The target is methylated-DNA--[protein]-cysteine S-methyltransferase from Oceanobacillus.

Target sequence: MNNVLYYSKITFDNGSIWVLGTDKDIYYIGGYNSGFNDLSLWAKKKYPAYELIGDDQILETAVEEMKSYFDGKLTDFSFEVDYSYGTPFQQKVWHALQEVPYGETVTYTDIANQIGRPDAVRAVAGAIGANQLLIAIPCHRVIGKNGKLVGYRGGIEMKESLLKLES

Starting minibinder: ESEEEKEERFAERLKRKLVRRFREYLRLYGGNNGAREALERFLRYLARLKRRYSRRHYKLRSFDELLRELVRELRREVR

Predicted complex (target, then binder):
């Protein structure tokens, strides 16, 4: 009986975030006020044979670090993530995003250049939008070349909030 | 547990995570031709991380030791 993913809810001032993972890896971090149903539907699609069980203790490291991040006390996470469900192209983009430092921003073109695909800016934007590990894979740090917040899976308001927290 | 013990566990987890991310880079980009360049890229990232820790006055007293250990491990990955 090893087909289990654990979930936990992180609550903070104006919202909550659901996380899903194991004692080894975090698979999903939702947006502000995304409900459990969003997590459940995602997990059923990606891991249909897995049972979902609530367990704050198994996910304690990720929960504690996320709380410290929201308190402005942590800039880098030690917990690990698993995005092996992505295509090879998506994985290259998500891997590259993790190199964007806390408190800094880059453009979509910067990420395309970083992965050796300057010709693929639109595809890079698509992969960035497909990131389901919000914050830990810091797609909120990617902005348009004119400084505009083009989009964010958790909503533009969440993206603005995260950039302000990190400033 | 003490704050020092918490910081040591965090540093060890971070080291393992960064080694794993370096291994992923090698896997995703298909080979040893870029391994030295990948190492140099990660060393630049580590230098920025160290600088950020210094600016934020973090209390991770063994951070320089973590970086030295990490560099040794990354160099083994490219041999």
């Amino acid at each position: 009986m090893n087909n289990v993913l654990y979930y936990s809810k992180i609550t903070f001032d104006n919202g909550s975030i659901w996380v899903l993972g194991t004692d080894k890896d975090i698979y999903y971090i939702g947006g502000y006020n995304s409900g459990f149903n969003d997590l459940s539907l995602w997990a059923k699609k990606k891991y249909p044979a897995y049972e979902l069980i609530g367990d704050d203790q198994i996910l304690e490291t990720a929960v504690e670090e996320m709380k410290s991040y929201f308190d402005g006390k942590l800039t880098d996470f030690s917990f690990e993530v698993d995005y092996s469900y992505g295509t090879p192209f998506q994985q290259k983009v998500w891997h590259a995003l993790q190199e964007v430092p806390y408190g800094e921003t880059v453009t979509y073109t910067d990420i395309a250049n970083q992965i050796g695909r300057p010709d693929a800016v639109r595809a890079v934007a698509g992969a960035i939008g497909a990131n389901q590990l919000l914050i830990a894979i810091p797609c909120h740090r990617v902005i348009g070349k004119n400084g505009k917040l083009v989009g964010y899976r958790g909503g533009i308001e969440m993206k603005e909030s995260l950039l302000k927290l990190e400033s | 547990e003490s704050e020092e013990e918490k910081e040591e566990r965090f540093a060890e987890r971070l080291k393992r995570k960064l080694v794993r991310r370096f291994r992923e880079y090698l896997r995703l980009y298909g080979g040893n031709n870029g391994a030295r360049e990948a190492l140099e890229r990660f060393l630049r990232y580590l230098a920025r991380l160290k600088r950020r820790y210094s600016r934020r006055h973090y209390k991770l007293r063994s951070f320089d030791e973590l970086l030295r250990e990490l560099v040794r491990e990354l160099r083994r990955e490219v041999r």

All structures and binding changes described here are computational predictions, and none has been observed in an experiment.

The first variant makes Y29F and R56H in the starting design, and the computed effect on binding is positive. On the binder's first helix, Phe29 rests against the target's Lys92 and Ile115 just as the tyrosine did, so the hydroxyl seems dispensable. In a binder loop, His56 keeps the arginine's contact with target Thr75. The unchanged contacts don't explain the gain or say which mutation supplies it. Both carry forward, and this variant becomes the reference, the best design so far.

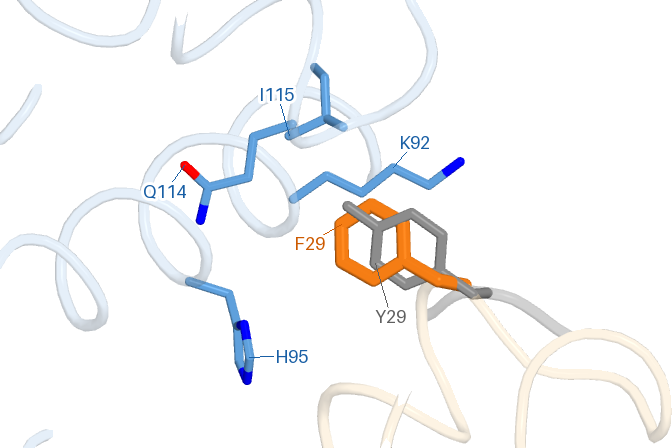
Y29F beside target Lys92, His95, Gln114 and Ile115, with the old side chain in gray, the new one in orange and target residues in blue. These views use one predicted model apiece and draw its polar contacts as dashes; the description keeps to bonds found in a majority of the models.

With Y58R in place, the binder is predicted to bind worse than the reference. Neither side chain at this loop position makes a lasting contact with the target. Elsewhere, binder Phe42 loses touch with target His95, so the effect may be indirect. Tyr58 stays.

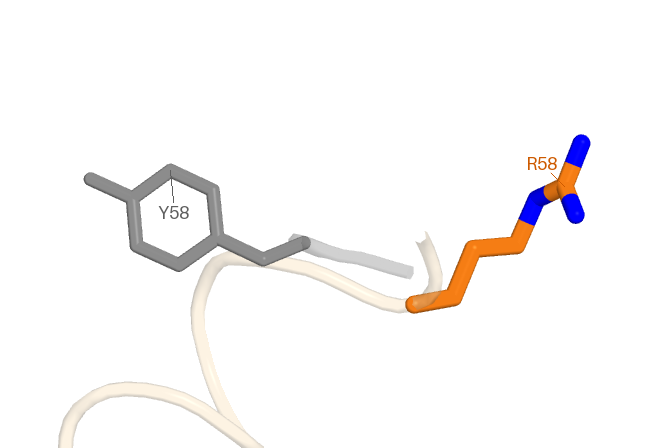
Y58R, with the old binder overlaid on the new pose and no target residue near enough to draw.

If you make Y25K, predicted binding stays put. The lysine, on the first helix, lies against target His95 as the tyrosine did and adds a salt bridge to target Glu99. Binder Glu24 gains contacts too, but Arg20 loses its hydrogen bond to the backbone of target Val81, and Phe42 leaves target His95. The gains and losses may simply cancel. The reference is unchanged.

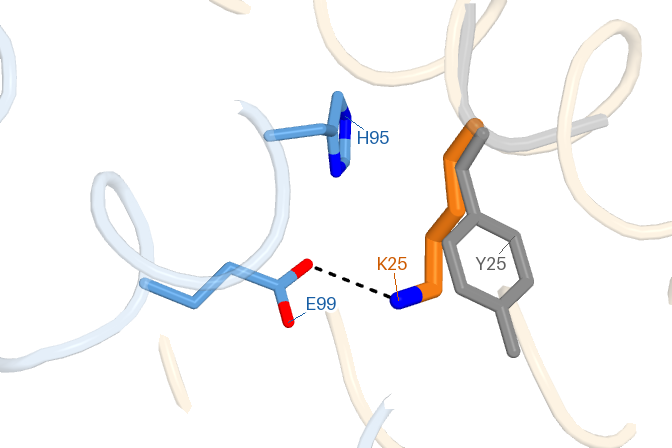
Y25K with target His95 and Glu99.

Once L14T and R52Q are introduced, binding is expected to decrease relative to the reference. Leu14, on the first helix, only grazed target Phe77 and Ser78, and threonine makes no stable contact. On the second helix, Arg52 formed a salt bridge with target Asp76 and leaned on Pro101 and Tyr102, whereas glutamine keeps only Pro101. The binder also shifts, pulling its Phe10 away from target Glu65, Leu74 and Ser78. New polar contacts from binder Lys17 and Arg21 apparently don't compensate, and both mutations are dropped.

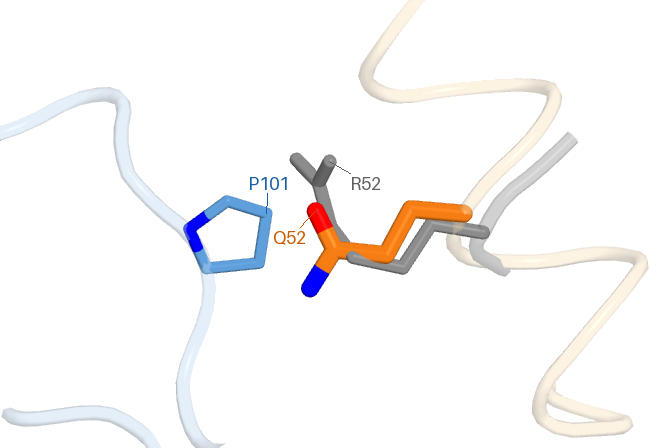
R52Q near target Pro101, with the old binder overlaid on the new pose.

Computed against the reference, F29G with R52E is strongly negative for binding. Glycine has no side chain to cover target Lys92 and Ile115, and only a faint contact with Lys92 survives. Glu52 merely brushes target Thr75, giving up the arginine's salt bridge and placing a negative charge near the acidic Asp76. Binder Lys17 and Arg21 lose contacts as well. Lost packing and charge repulsion are both plausible causes, and neither mutation is kept.

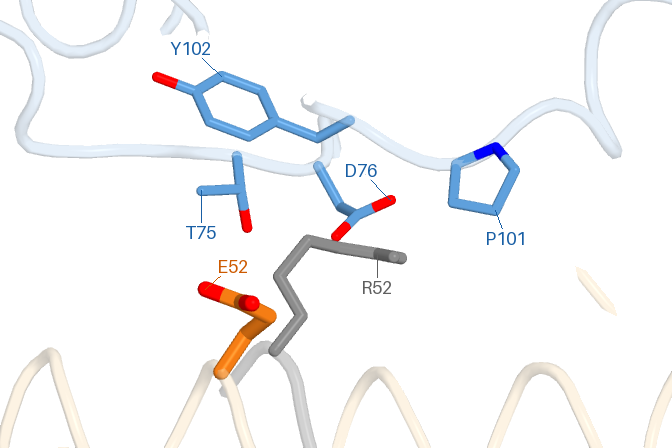
R52E among target Thr75, Asp76, Pro101 and Tyr102.

A binder carrying R20I and L28V is predicted to bind far worse. Both positions are on the first helix. Arg20 formed salt bridges with target Asp25 and Glu80 and a hydrogen bond to the Val81 backbone, none of which an isoleucine side chain can supply. Leu28 nestled against target Gln91, Lys92 and His95, and valine has a shorter reach. The variant cannot be placed reliably on the target, so its own contacts are unknown and the blame can't be divided. It is set aside.

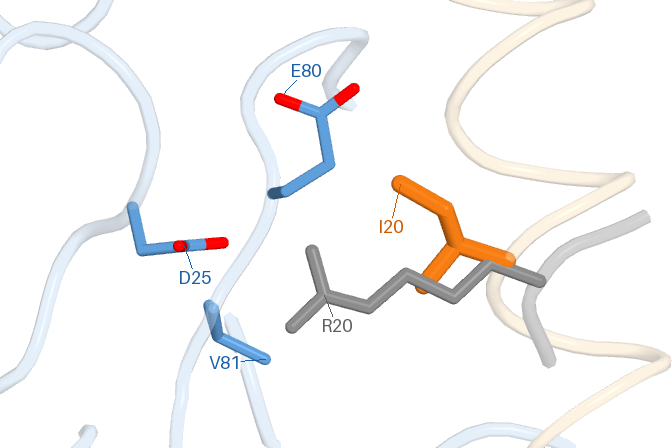
R20I with target Asp25, Glu80 and Val81.

Make F29L on its own, and modelled binding goes down. Leucine is still hydrophobic, but it fails to hold the ring's contacts with target Lys92 and Ile115. Binder Arg20 also loses its hydrogen bond to target Val81. Taken with the tyrosine and glycine designs, this suggests that position 29 needs the reach and broad face of an aromatic ring. Phe29 stays.

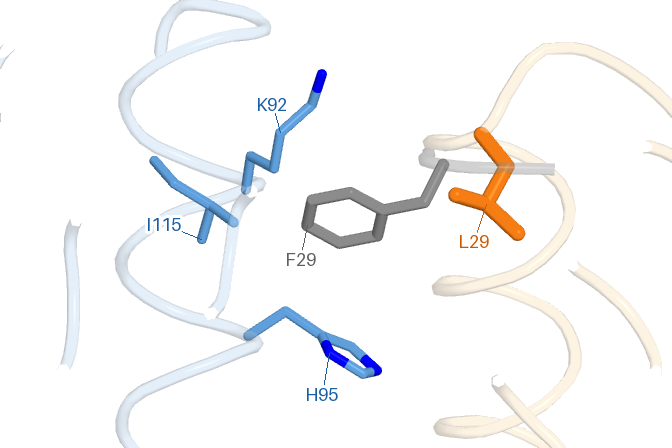
F29L with target Lys92, His95 and Ile115.

With R21M, binding is expected to increase relative to the reference. This first-helix residue keeps its backbone hydrogen bond to target His95 and still lies against Gln98, though the arginine's packing against His95 and its hydrogen bond to the Gln98 backbone are gone. Binder Lys17 and Glu24 also lose contacts, with target Phe79 and Tyr83 respectively. The contacts alone don't account for an improvement. Perhaps methionine fills the space without the cost of partly burying a charge. This variant becomes the reference.

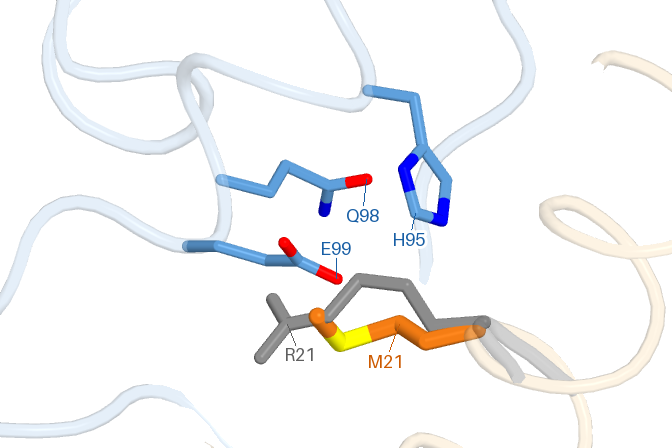
R21M with target His95, Gln98 and Glu99.

For F10R with R48Y, the computed effect on binding is sharply negative. Phe10, early in the first helix, sat against target Glu65, Leu74 and Ser78. Arginine trades that packing for a salt bridge to Glu65 and a hydrogen bond to the Asp76 backbone. On the second helix, Tyr48 still touches target Pro101 but cannot replace the arginine's salt bridge to Glu104. Binder His56 also loses its contacts, while Arg41 and Phe42 gain some. Either the lost ring or the lost charge pair could be responsible, and neither mutation carries forward.

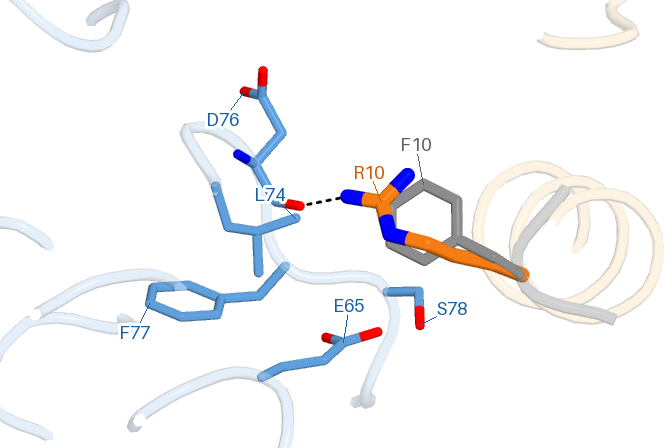
F10R among target Glu65, Leu74, Asp76, Phe77 and Ser78.

With Y58R placed in the current reference, the binder is predicted to bind about the same. Tyr58 now touches target Leu74, and arginine gives up that contact at no evident cost. The same mutation hurt earlier, when the tyrosine had no contact to lose, so direct contacts are a poor guide to this position. The reference stands.

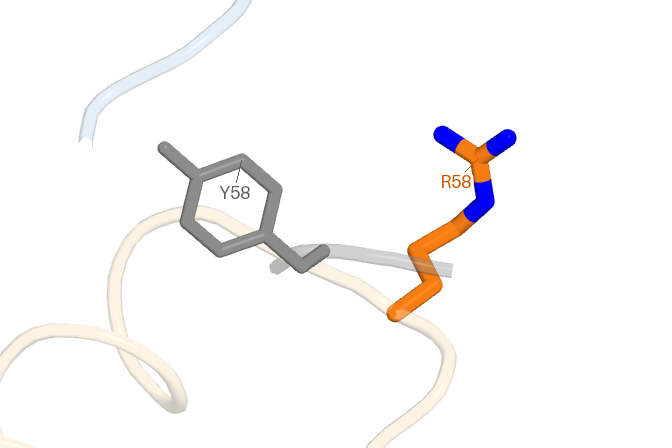
Y58R, with the old binder superimposed on the new pose and no target residue close enough to show.

If you make L28R and R48Q, predicted binding falls a long way. Arg28 hydrogen-bonds to the backbone of target Gln91 and stays against His95, but loses the leucine's packing with Gln91 and Lys92. It also brings a positive charge near that lysine. Gln48 keeps target Pro101 and replaces the salt bridge to Glu104 with a hydrogen bond. Other contacts rearrange, and binder Arg20 loses its salt bridge to target Asp25. Leu28 and Arg48 have now each been replaced in two badly performing variants, though never alone. Both are retained.

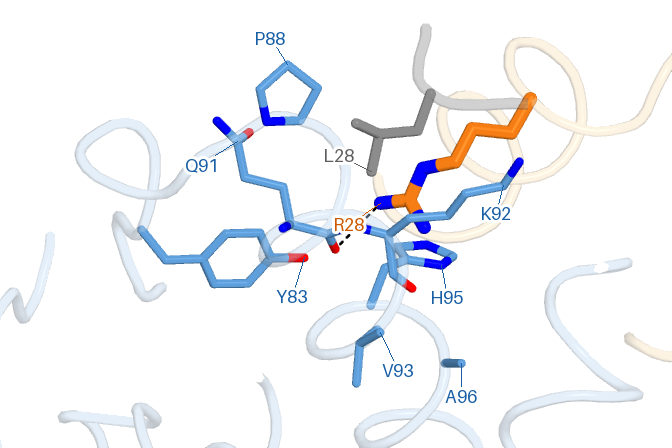
L28R and nearby target residues, including Tyr83, Gln91, Lys92 and His95.

Once F10Y and Y58R are combined, binding is expected to stay level with the reference. Tyr10 preserves the ring's contacts with target Glu65, Leu74 and Ser78 and adds a hydrogen bond to the Asp76 backbone. Arg58 again lets go of target Leu74. Since Y58R alone is neutral in this reference, tyrosine looks like an acceptable substitute at position 10, with no clear benefit from the extra bond. Neither mutation is adopted.

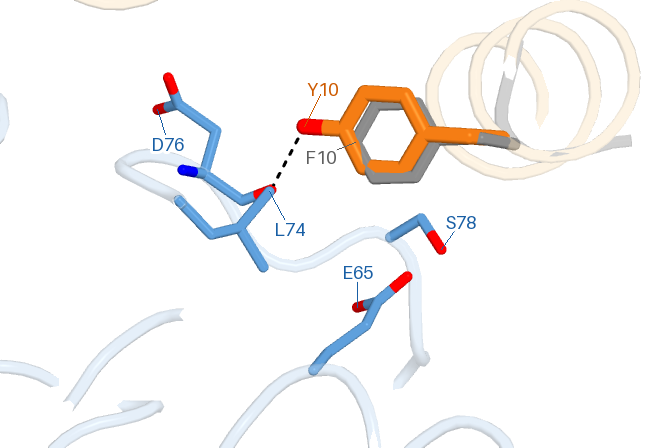
F10Y with target Glu65, Leu74, Asp76 and Ser78.

Computed against the reference, R41K with L49K is negative for binding. Both sit on the second helix. Lys41 keeps the arginine's salt bridge to target Glu99, and Lys49 forms a new one with target Asp76, which the leucine only skimmed. Binder Lys17 even regains a hydrogen bond to the backbone of target Phe79. These contacts don't explain the decline, but they do show that an added charge pair is no guarantee of a better prediction. The variant is discarded.

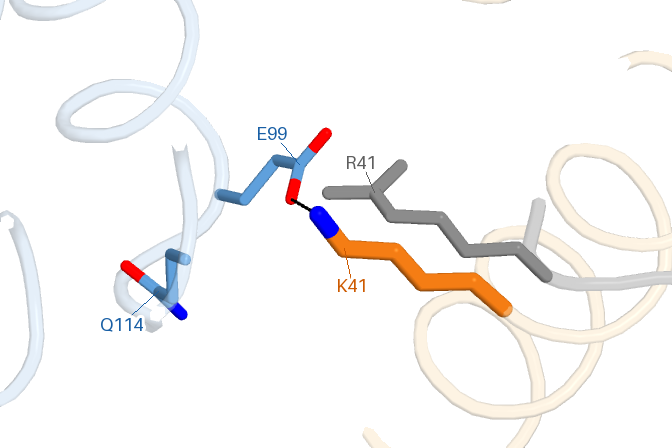
R41K with target Glu99 and Gln114.

With Y25K and R52A in place, the binder is predicted to bind better. Lys25 again lies against target His95 and forms a salt bridge with Glu99, while binder Arg41 loses its own bridge to that glutamate. In this reference, Arg52 no longer pairs with target Asp76 and simply rests against Pro101 and Glu104, so there may be little to lose by trimming it. Alanine only lightly contacts those residues and Tyr102, and binder Tyr58 gains a contact with target Lys73. Y25K alone was neutral, but in an earlier reference, so the gain can't safely be assigned to R52A. Both mutations enter the new reference.

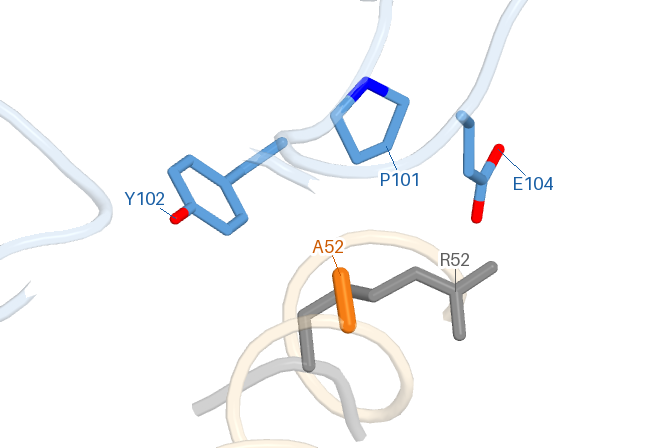
R52A with target Pro101, Tyr102 and Glu104.

If you make R13S, modelled binding holds steady. On the first helix, Arg13 touched target Thr61, formed a salt bridge with Glu65 and hydrogen-bonded to Ser78. Serine keeps only a glancing contact with Ser78, and binder Tyr58 slips off target Lys73. The arginine apparently contributes less than its contacts suggest, perhaps because water competes well for these polar groups. With nothing gained, Arg13 stays.

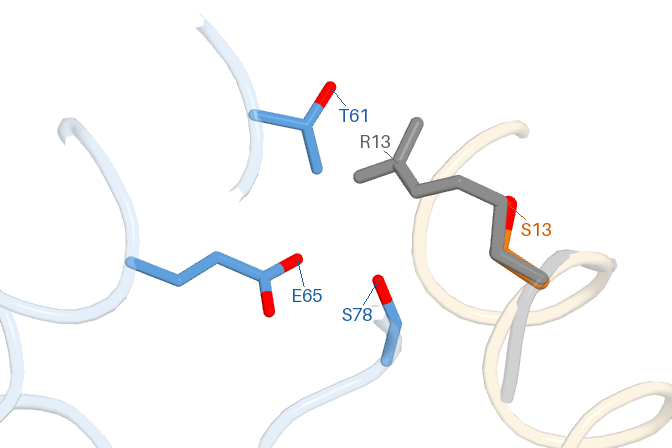
R13S with target Thr61, Glu65 and Ser78.

With Y53N, binding is expected to remain level with the reference. Tyrosine and asparagine at this second-helix position both just graze target Thr75 and Asp76, so the ring seems to do little for the interface. The mutation is not kept.

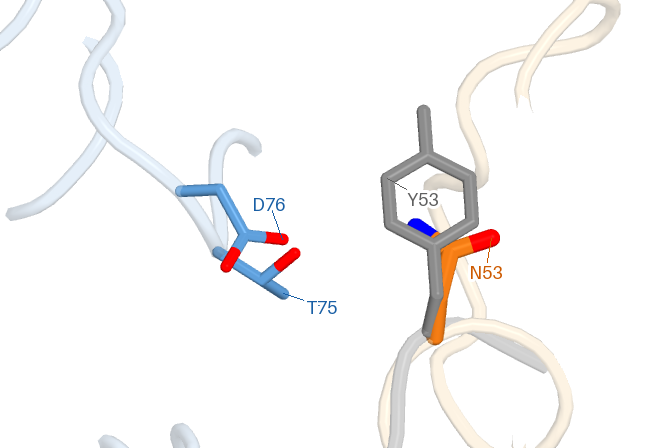
Y53N with target Thr75 and Asp76.

The best design overall is the one formed by adding Y25K and R52A, and it differs from the start by R21M, Y25K, Y29F, R52A and R56H. It is predicted to bind far better than the starting design, with a confidently modelled interface.

Final minibinder: ESEEEKEERFAERLKRKLVRMFREKLRLFGGNNGAREALERFLRYLARLKRAYSRHHYKLRSFDELLRELVRELRREVR

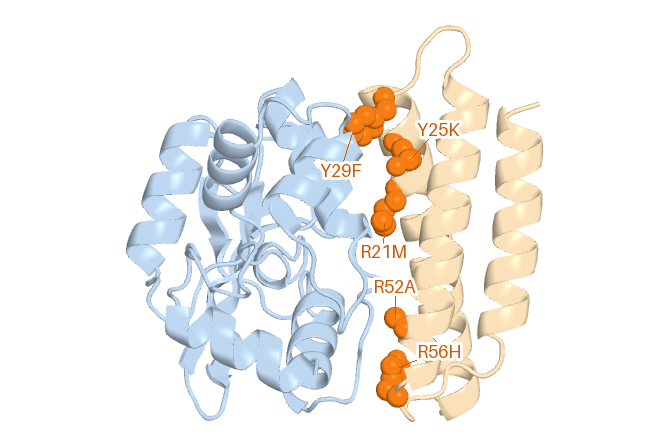
The final complex, with the target in pale blue, the binder in pale orange and side chains that differ from the start as orange spheres.

Against this target, the predictions favor a first helix that combines nonpolar packing with a few well-placed charges. The clearest preference is for an aromatic ring at binder position 29, against target Lys92 and Ile115. Methionine is preferred to arginine at position 21, beside target Gln98. Phenylalanine or tyrosine suits position 10, over target Glu65, Leu74 and Ser78, and leucine suits position 28, against target Gln91, Lys92 and His95, although the evidence at those two positions comes from paired mutations.

With the same caveat, the predictions favor keeping binder Arg20 opposite target Asp25 and Glu80, and binder Arg48 opposite target Glu104. Lys25, reaching target Glu99, works well in combination with a small Ala52. Positions 13 and 53 look tolerant, while position 58 depends on the rest of the design.

The changes to avoid are shrinking the ring at position 29, trading the packing at 10 or 28 for a charge, and probably placing an acidic side chain at 52, near target Asp76. Extra salt bridges and hydrogen bonds do not reliably improve predicted binding, especially when they come at the cost of a side chain that already fits.